Interviewer: The target is a KfrA N-terminal DNA-binding domain-containing protein from Hymenobacter, possibly just one domain of it.

Its sequence is: MQQANNKEAPTPTLHQLIRGLGRRTNVINDALKLLEQRGHTFSKSAVYTTINRNGTNNATIEAALLDAIEAERSKKDSSTARRQALAA

The starting design is a 91-residue minibinder: MEEFLIDLLEFIEEENDPSFDINSEASVERMANKFIKKLKGKKKAKYQKTYDSIVNDPDASMDMVDAMPGIYKKVGPKRGDKIVKIFAQLN

Predicted starting complex, target first:
């Protein structure tokens, strides 16, 4: 029986995804703007708490955070996404 | 930023001001400035710079994301949540 050593790469946490964006990003404010557009008014602290709890406490905030993260990554990887689309 | 926010929370707790409202931007700003005013020397300069960064630098939110695990480990979930609220009022 394999023990403890049978680890696969885990799904990244919200915290890890946000840290991976680097400086000069503000996905917390981006998520708040998205939430407001979707009819929700949450505090900035609720967004930070959701990051700390990896989305388990608020699926609505998690969805907005993931959308904001995706938008930032798309800015950084636009050439890669364009090349993939052209290869199709 | 971790040190400043923890020390600020401790100051707020020691002050025990009945008019303090953690949900009020003005109240949190007043308490932060009162705390810094009582400091001297290099620590005052350091915390003033940290405070100014929280208020003015958009990158402060990412610095908070980086600091959160250490803050919660040091102070626990109840006080950690308070620190997050304090930061959110200042940022």
């Amino acid at each position: 029986m394999q023990q403890a050593n049978n680890k696969e790469a885990p799904t990244p946490t919200l915290h890890q995804l946000i840290r991976g964006l680097g400086r000069r990003t503000n996905v917390i404010n981006d998520a708040l703007k998205l939430l407001e557009q979707r009819g929700h008014t949450f505090s900035k602290s609720a967004v930070y708490t959701t990051i700390n709890r990896n989305g388990t406490n608020n699926a609505t905030i998690e969805a907005a955070l993931l959308d904001a993260i995706e938008a930032e990554r798309s800015k950084k990887d636009s050439s890669t996404a364009r090349r993939q689309a052209l290869a199709a | 930023m971790e040190e400043f926010l923890i020390d600020l929370l401790e100051f707020i707790e020691e002050e025990n001001d009945p008019s303090f409202d953690i949900n009020s931007e003005a109240s949190v700003e007043r308490m932060a400035n009162k705390f810094i005013k009582k400091l001297k020397g290099k620590k005052k300069a350091k915390y003033q710079k940290t405070y100014d960064s929280i208020v003015n630098d958009p990158d402060a939110s990412m610095d908070m994301v980086d600091a959160m695990p250490g803050i919660y480990k040091k102070v626990g979930p109840k006080r950690g949540d308070k620190i997050v609220k304090i930061f959110a009022q200042l940022n």

Where do they meet?

Designer: The site spans a target helix carrying H15, I18 and R19, the loop from G22 to N26, and a helical stretch from K44 to R53. The binder faces it with helices 4 and 5. All structures here are computed, and the effects on binding are predicted by scoring them rather than measured.

Interviewer: Each variant is made from the working design, the best so far. What happens with D to L at position 59 and A to I at position 88?

Designer: Predicted affinity is about level, so neither is kept. Binder D59 has a salt bridge to target R23 and a hydrogen bond to the R24 backbone, which leucine trades for packing along R24 to N26. Binder I88 adds contact with target Y48. Gains and losses may cancel.

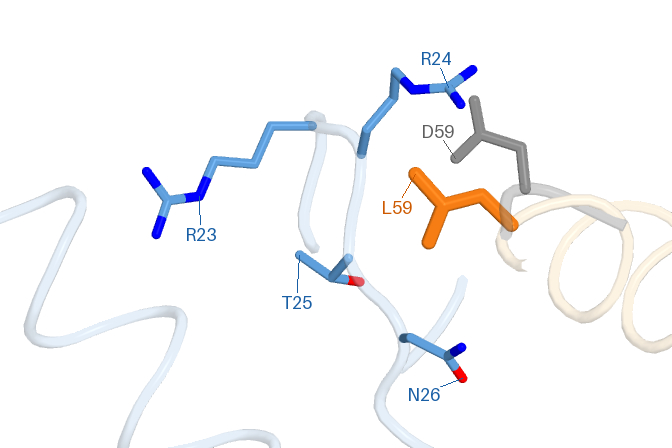
D to L at position 59 beside target R23 to N26, with the old side chain gray, the new one orange and target residues blue. Dashes in these pictures mark polar contacts in a single prediction; some don't hold up in repeat predictions, and the text doesn't count them.

Interviewer: And A to E at position 88 with N to L at position 91?

Designer: That is a large predicted loss. Binder A88 rests against target K44 and S45, and binder N91 hydrogen-bonds to that lysine. Leucine's side chain cannot make such a bond, but the variant has no reliable modelled placement, so the cause stays open.

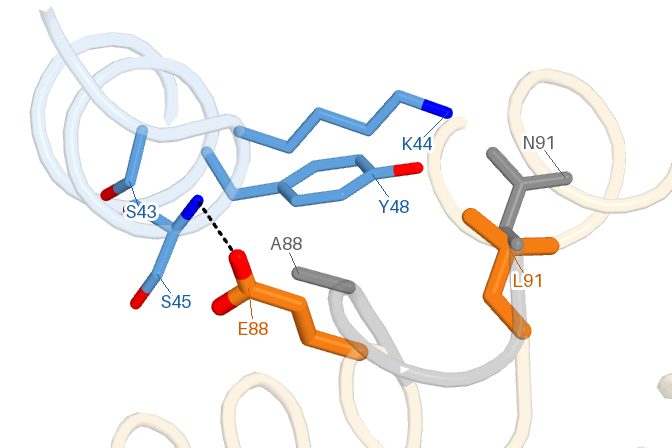
A to E at position 88 and N to L at position 91, near target K44, S45 and Y48.

Interviewer: What about D to L at position 59 with S to Y at position 61?

Designer: It is a poorer predicted binder. Leucine removes the charge that pairs with target R23, and tyrosine adds bulk where serine only grazes the target. Crowding is plausible, though the new contacts are uncertain.

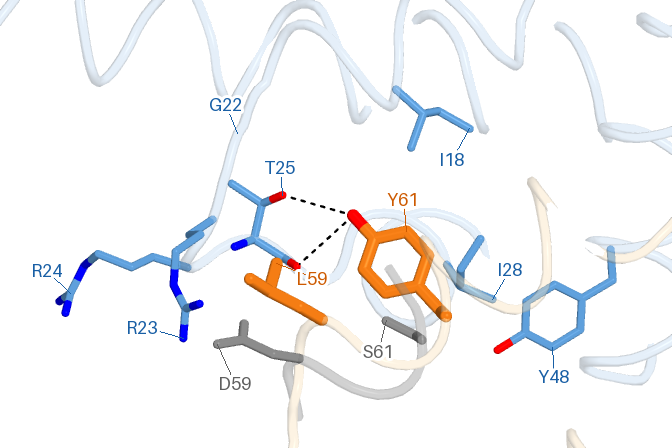
S to Y at position 61 and D to L at position 59, with target R23, T25, I28 and Y48.

Interviewer: Y to F at position 72, together with F to R at position 87?

Designer: Predicted affinity decreases. In the working design, binder Y72 lies against target N52, and binder F87 against target Y48. Exchanging a ring for a charged chain may spoil that packing, but the complex is too uncertain to blame either replacement.

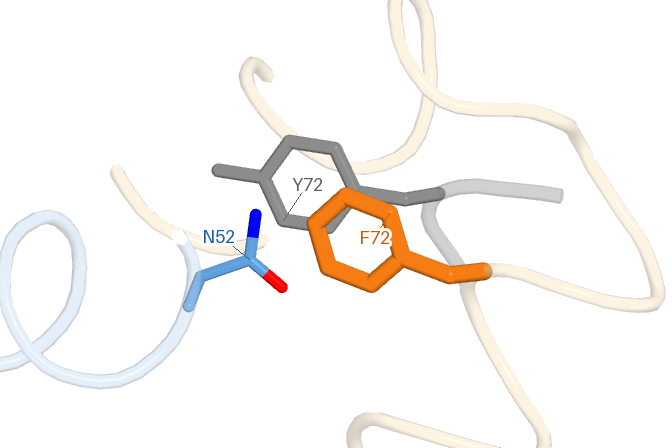
Y to F at position 72, next to target N52.

Interviewer: How does S to I at position 61 fare alone?

Designer: It is inferior by the score. Binder S61 just brushes target T25, N26, I28 and Y48, and the isoleucine variant cannot be placed with confidence. I infer that even this lightly touching position prefers something small and polar.

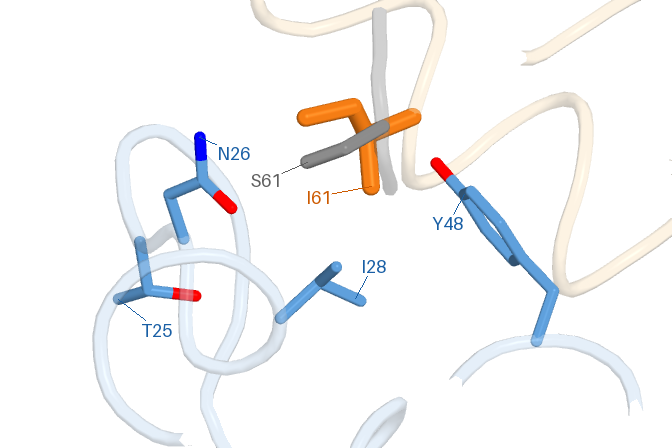
S to I at position 61, among target T25, N26, I28 and Y48.

Interviewer: What does D to K at position 63 do?

Designer: Predicted affinity hardly moves, and the starting design stays. A salt bridge to target R23 gives way to neighbouring positive charges, while binder S61 gains a hydrogen bond to target Y48. Either that compensates or the bridge contributes little.

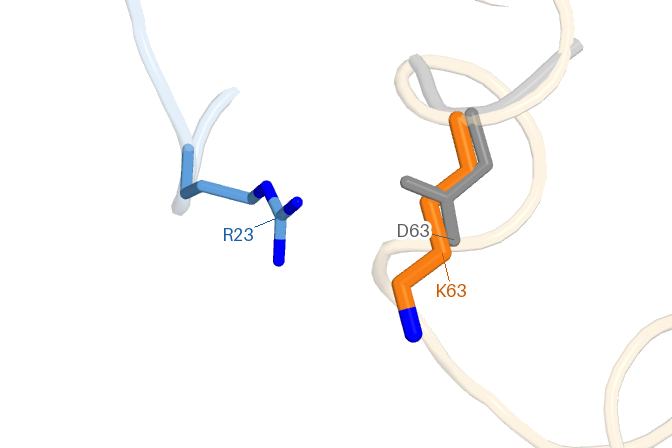
D to K at position 63, beside target R23.

Interviewer: And M to K at position 31 with M to Q at position 62?

Designer: That gives a predicted gain, and both enter the working design. Binder M62 simply packs against target I18. Glutamine keeps that contact, and its amide adds hydrogen bonds to the target's I18 backbone and T25. Binder S61 also bonds to target Y48. Position 31, on helix 2, makes no lasting contact either way, so glutamine is the likelier contributor, although the pair does not isolate it.

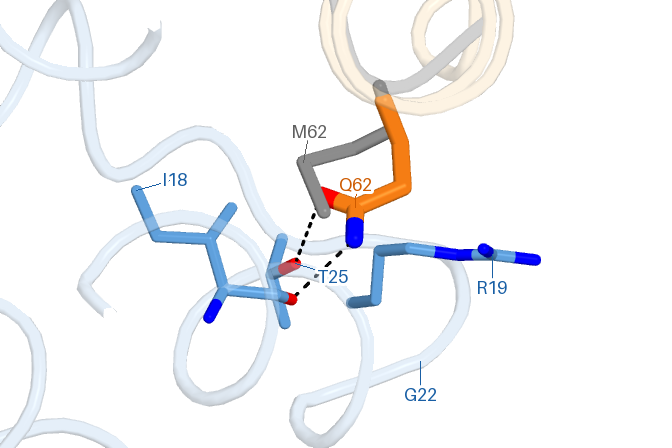
M to Q at position 62, with target I18, R19, G22 and T25.

Interviewer: What comes of D to E at position 59 and M to Q at position 64?

Designer: Predicted affinity decreases sharply, with no dependable bound structure. Glutamate keeps the charge but may be too long to fit target R23 and R24 as aspartate does. Glutamine puts a polar group where methionine meets target Y48. Either could matter.

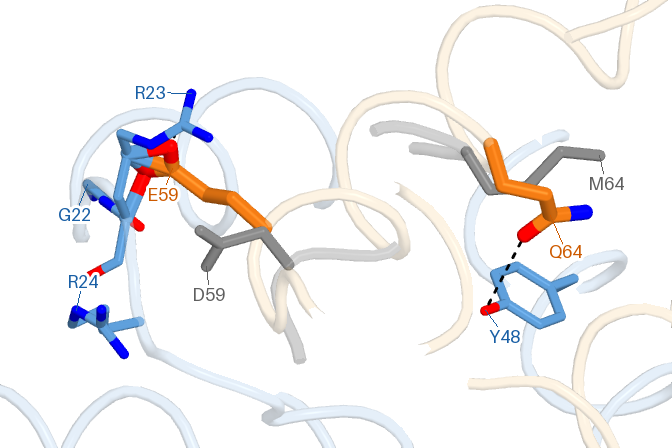
D to E at position 59 and M to Q at position 64, near target R23, R24 and Y48.

Interviewer: S to K at position 61, plus N to D at position 91?

Designer: This is a much poorer predicted binder. In the working design, S61 hydrogen-bonds to target N26 and Y48, whereas lysine only leans on target N26 and I28. Binder Q62 also loses its packing with target I18. Binder D91 forms a salt bridge with target K44, where asparagine has a hydrogen bond, but that apparently cannot compensate.

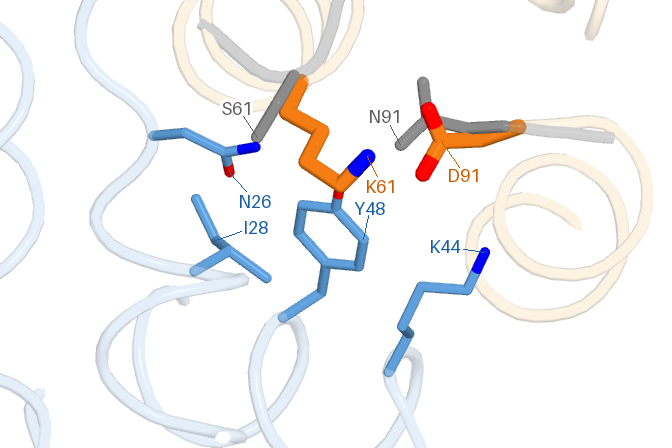
S to K at position 61 and N to D at position 91, with target N26, I28, K44 and Y48.

Interviewer: What about D to G at position 66?

Designer: Predicted affinity increases, so glycine is carried forward. The salt bridge from binder D66 to target R19 disappears, as does the one from binder D63 to target R23. Meanwhile binder Q62 gains hydrogen bonds to target R19 and the G22 backbone. Glycine usually costs a helix some stability, but removing the aspartate may free the arginine and let the glutamine settle in.

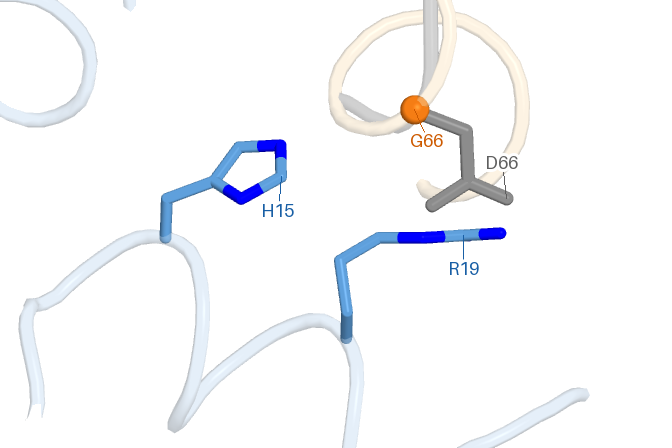
D to G at position 66, near target H15 and R19.

Interviewer: And Q to T at position 62?

Designer: The predicted loss is large. Glutamine's hydrogen bonds reach target I18, R19, G22 and T25, while threonine bonds only to the T25 backbone. Binder V65 also loses contact with target R19. Threonine is polar too, but seems too short to span this part of the site.

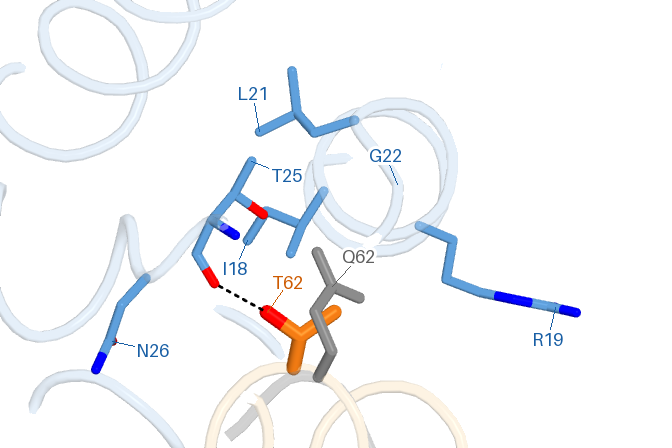
Q to T at position 62, among target I18, R19, G22 and T25.

Interviewer: How about P to I at position 69 with A to L at position 88?

Designer: That variant is far inferior by the score. Isoleucine touches target H15 as proline does, and leucine adds target Y48 to alanine's contacts. Elsewhere, however, hydrogen bonds vanish between binder S61 and target N26, and between binder Q62 and target R19. The larger side chains may shift the binder away from those partners.

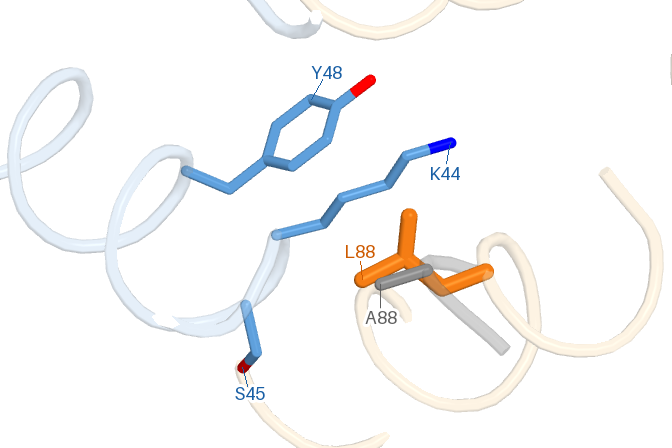
A to L at position 88, beside target K44, S45 and Y48.

Interviewer: Q to D at position 62 and Y to R at position 72?

Designer: Together they bring a predicted loss. Aspartate makes a salt bridge to target R19 but gives up glutamine's bonds to target I18, G22 and T25. Arginine scarcely reaches target N52, which tyrosine packs against, and binder M64 leaves target Y48. A new charge pair seems a poor exchange for all that.

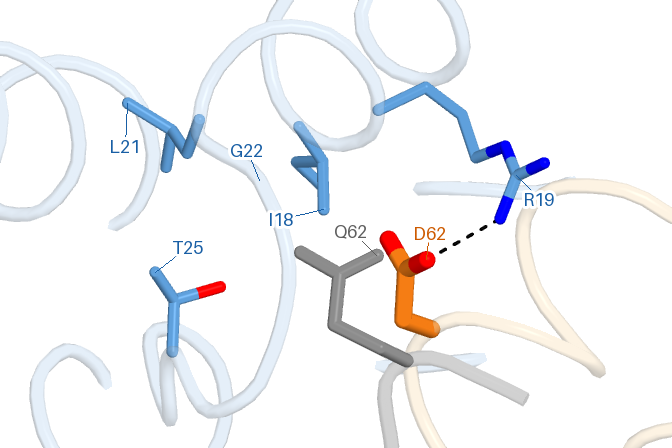
Q to D at position 62, with target I18, R19, G22 and T25.

Interviewer: What happens with E to K at position 25 and K to A at position 85?

Designer: It is a better predicted binder and becomes the working design. Binder position 25, on helix 2, has no persistent target contact before or after. Binder K85 lies against target S45, which alanine hardly reaches. The contacts don't explain the gain. Removing a positive charge near a basic site might help, but neither replacement is tested alone.

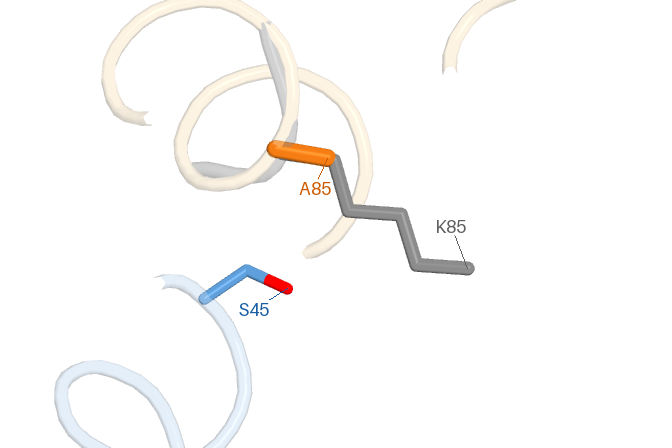
K to A at position 85, next to target S45.

Interviewer: And S to T at position 61 with M to H at position 68?

Designer: Predicted affinity decreases steeply. Threonine retains a hydroxyl, yet packs against target N26 and I28 instead of hydrogen-bonding to N26 and Y48. Its extra methyl may prevent serine's geometry. Histidine keeps methionine's target neighbours, Y48, I51 and N52, though a rigid, more polar ring may suit them less.

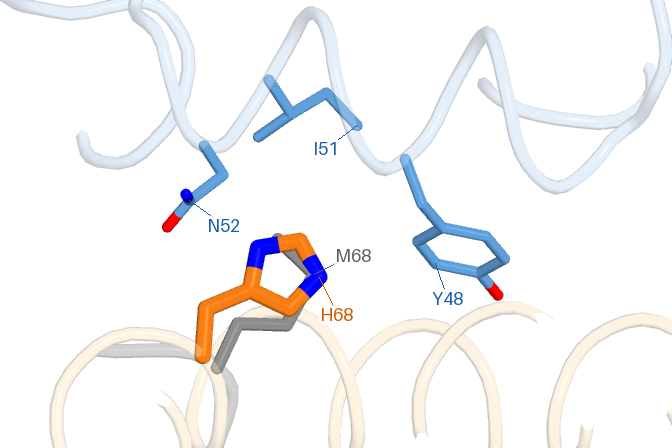
M to H at position 68, near target Y48, I51 and N52.

Interviewer: D to E at position 7, with L to T at position 39?

Designer: The two designs are roughly tied by the score, so neither replacement is adopted. These binder positions, in helix 1 and a loop respectively, make no sustained contact with the target in either form, which fits the result.

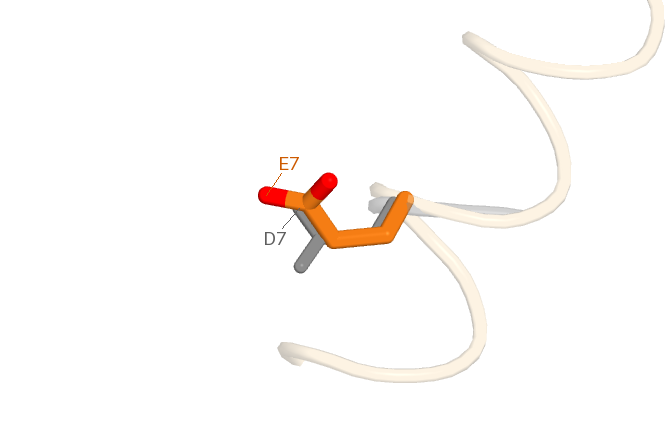
D to E at position 7, with no target residue close enough to draw.

Interviewer: What about M to R at position 64 and V to F at position 84?

Designer: There is a large predicted loss. Arginine abandons methionine's contact with target Y48, while phenylalanine keeps valine's contact with that ring but loses target S45. Binder Q62 also loses hydrogen bonds to target R19 and G22. Charge or bulk beside the tyrosine may disturb the wider interface.

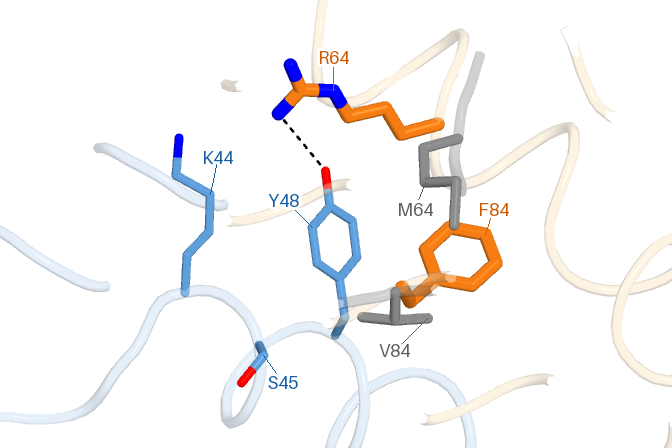
V to F at position 84 and M to R at position 64, with target K44, S45 and Y48.

Interviewer: Q to D at position 62, this time with D to I at position 81?

Designer: It is a far poorer predicted binder, and its docking is unresolved. The pair removes both the glutamine that bonds to the target loop and the aspartate that pairs with target R53. Both losses could contribute.

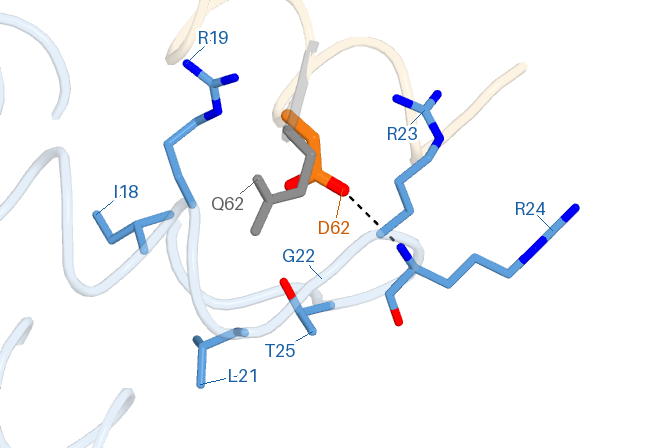
Q to D at position 62, near target I18, R19 and G22 to T25.

Interviewer: And M to L at position 64 alone?

Designer: Predicted affinity decreases. Leucine still touches target Y48, and binder D63 regains its salt bridge to target R23, but binder V65 loses target I51. Hydrophobicity alone appears insufficient, and methionine's flexible, unbranched shape may fit better.

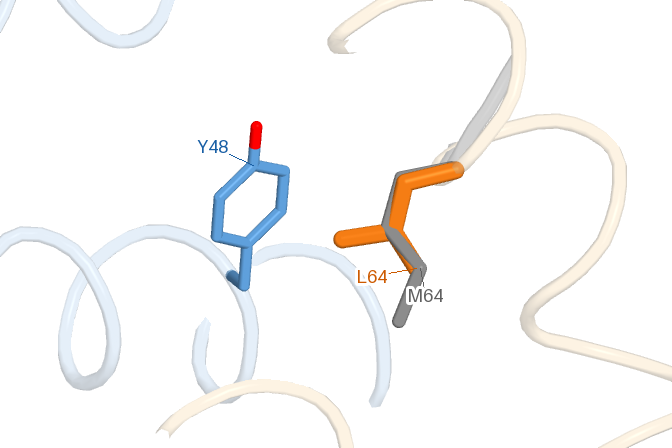
M to L at position 64, beside target Y48.

Interviewer: Which design is best overall?

Designer: The one carrying E to K at position 25, M to K at position 31, M to Q at position 62, D to G at position 66 and K to A at position 85. It is far superior to the start by the score, and its interface is predicted with confidence.

Its sequence is: MEEFLIDLLEFIEEENDPSFDINSKASVERKANKFIKKLKGKKKAKYQKTYDSIVNDPDASQDMVGAMPGIYKKVGPKRGDKIVAIFAQLN

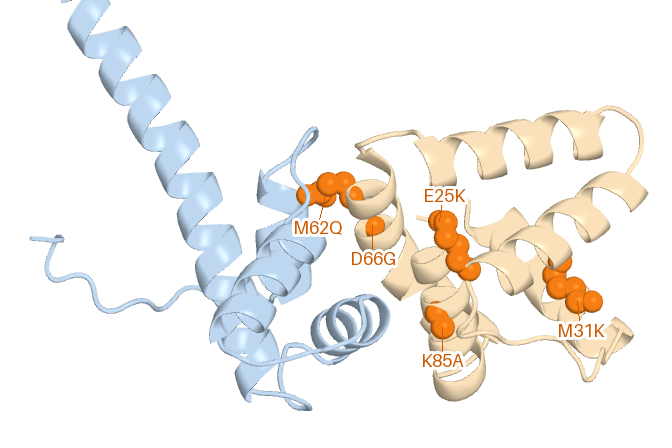
The whole final complex, with the target pale blue, the binder pale orange and side chains that differ from the start as orange spheres.

Interviewer: So what does this target want from a binder?

Designer: The predictions favor precisely sized polar side chains facing the target loop and the helix before it. Glutamine at binder position 62 has the reach to bond with target I18, R19, G22 and T25, and serine at 61 bonds to target N26 and Y48. Binder D59 and D81 pair with target R23 and R53, although neither is tested alone. Salt bridges are not automatically rewarded: the one from binder position 63 appears dispensable, and glycine is preferred to aspartate at 66.

Around target Y48, they favor fitted hydrophobic packing from binder M64, V65, M68, V84 and F87. At the edges, binder P69 meets target H15, binder Y72 meets target N52, and binder A88 meets target K44 and S45. They argue against enlarging binder position 61, shortening 62 or replacing the methionine at 64. More tentatively, since the evidence comes from paired replacements, they disfavor charge in the hydrophobic patch and extra bulk that costs the hydrogen bonds of binder S61 and Q62.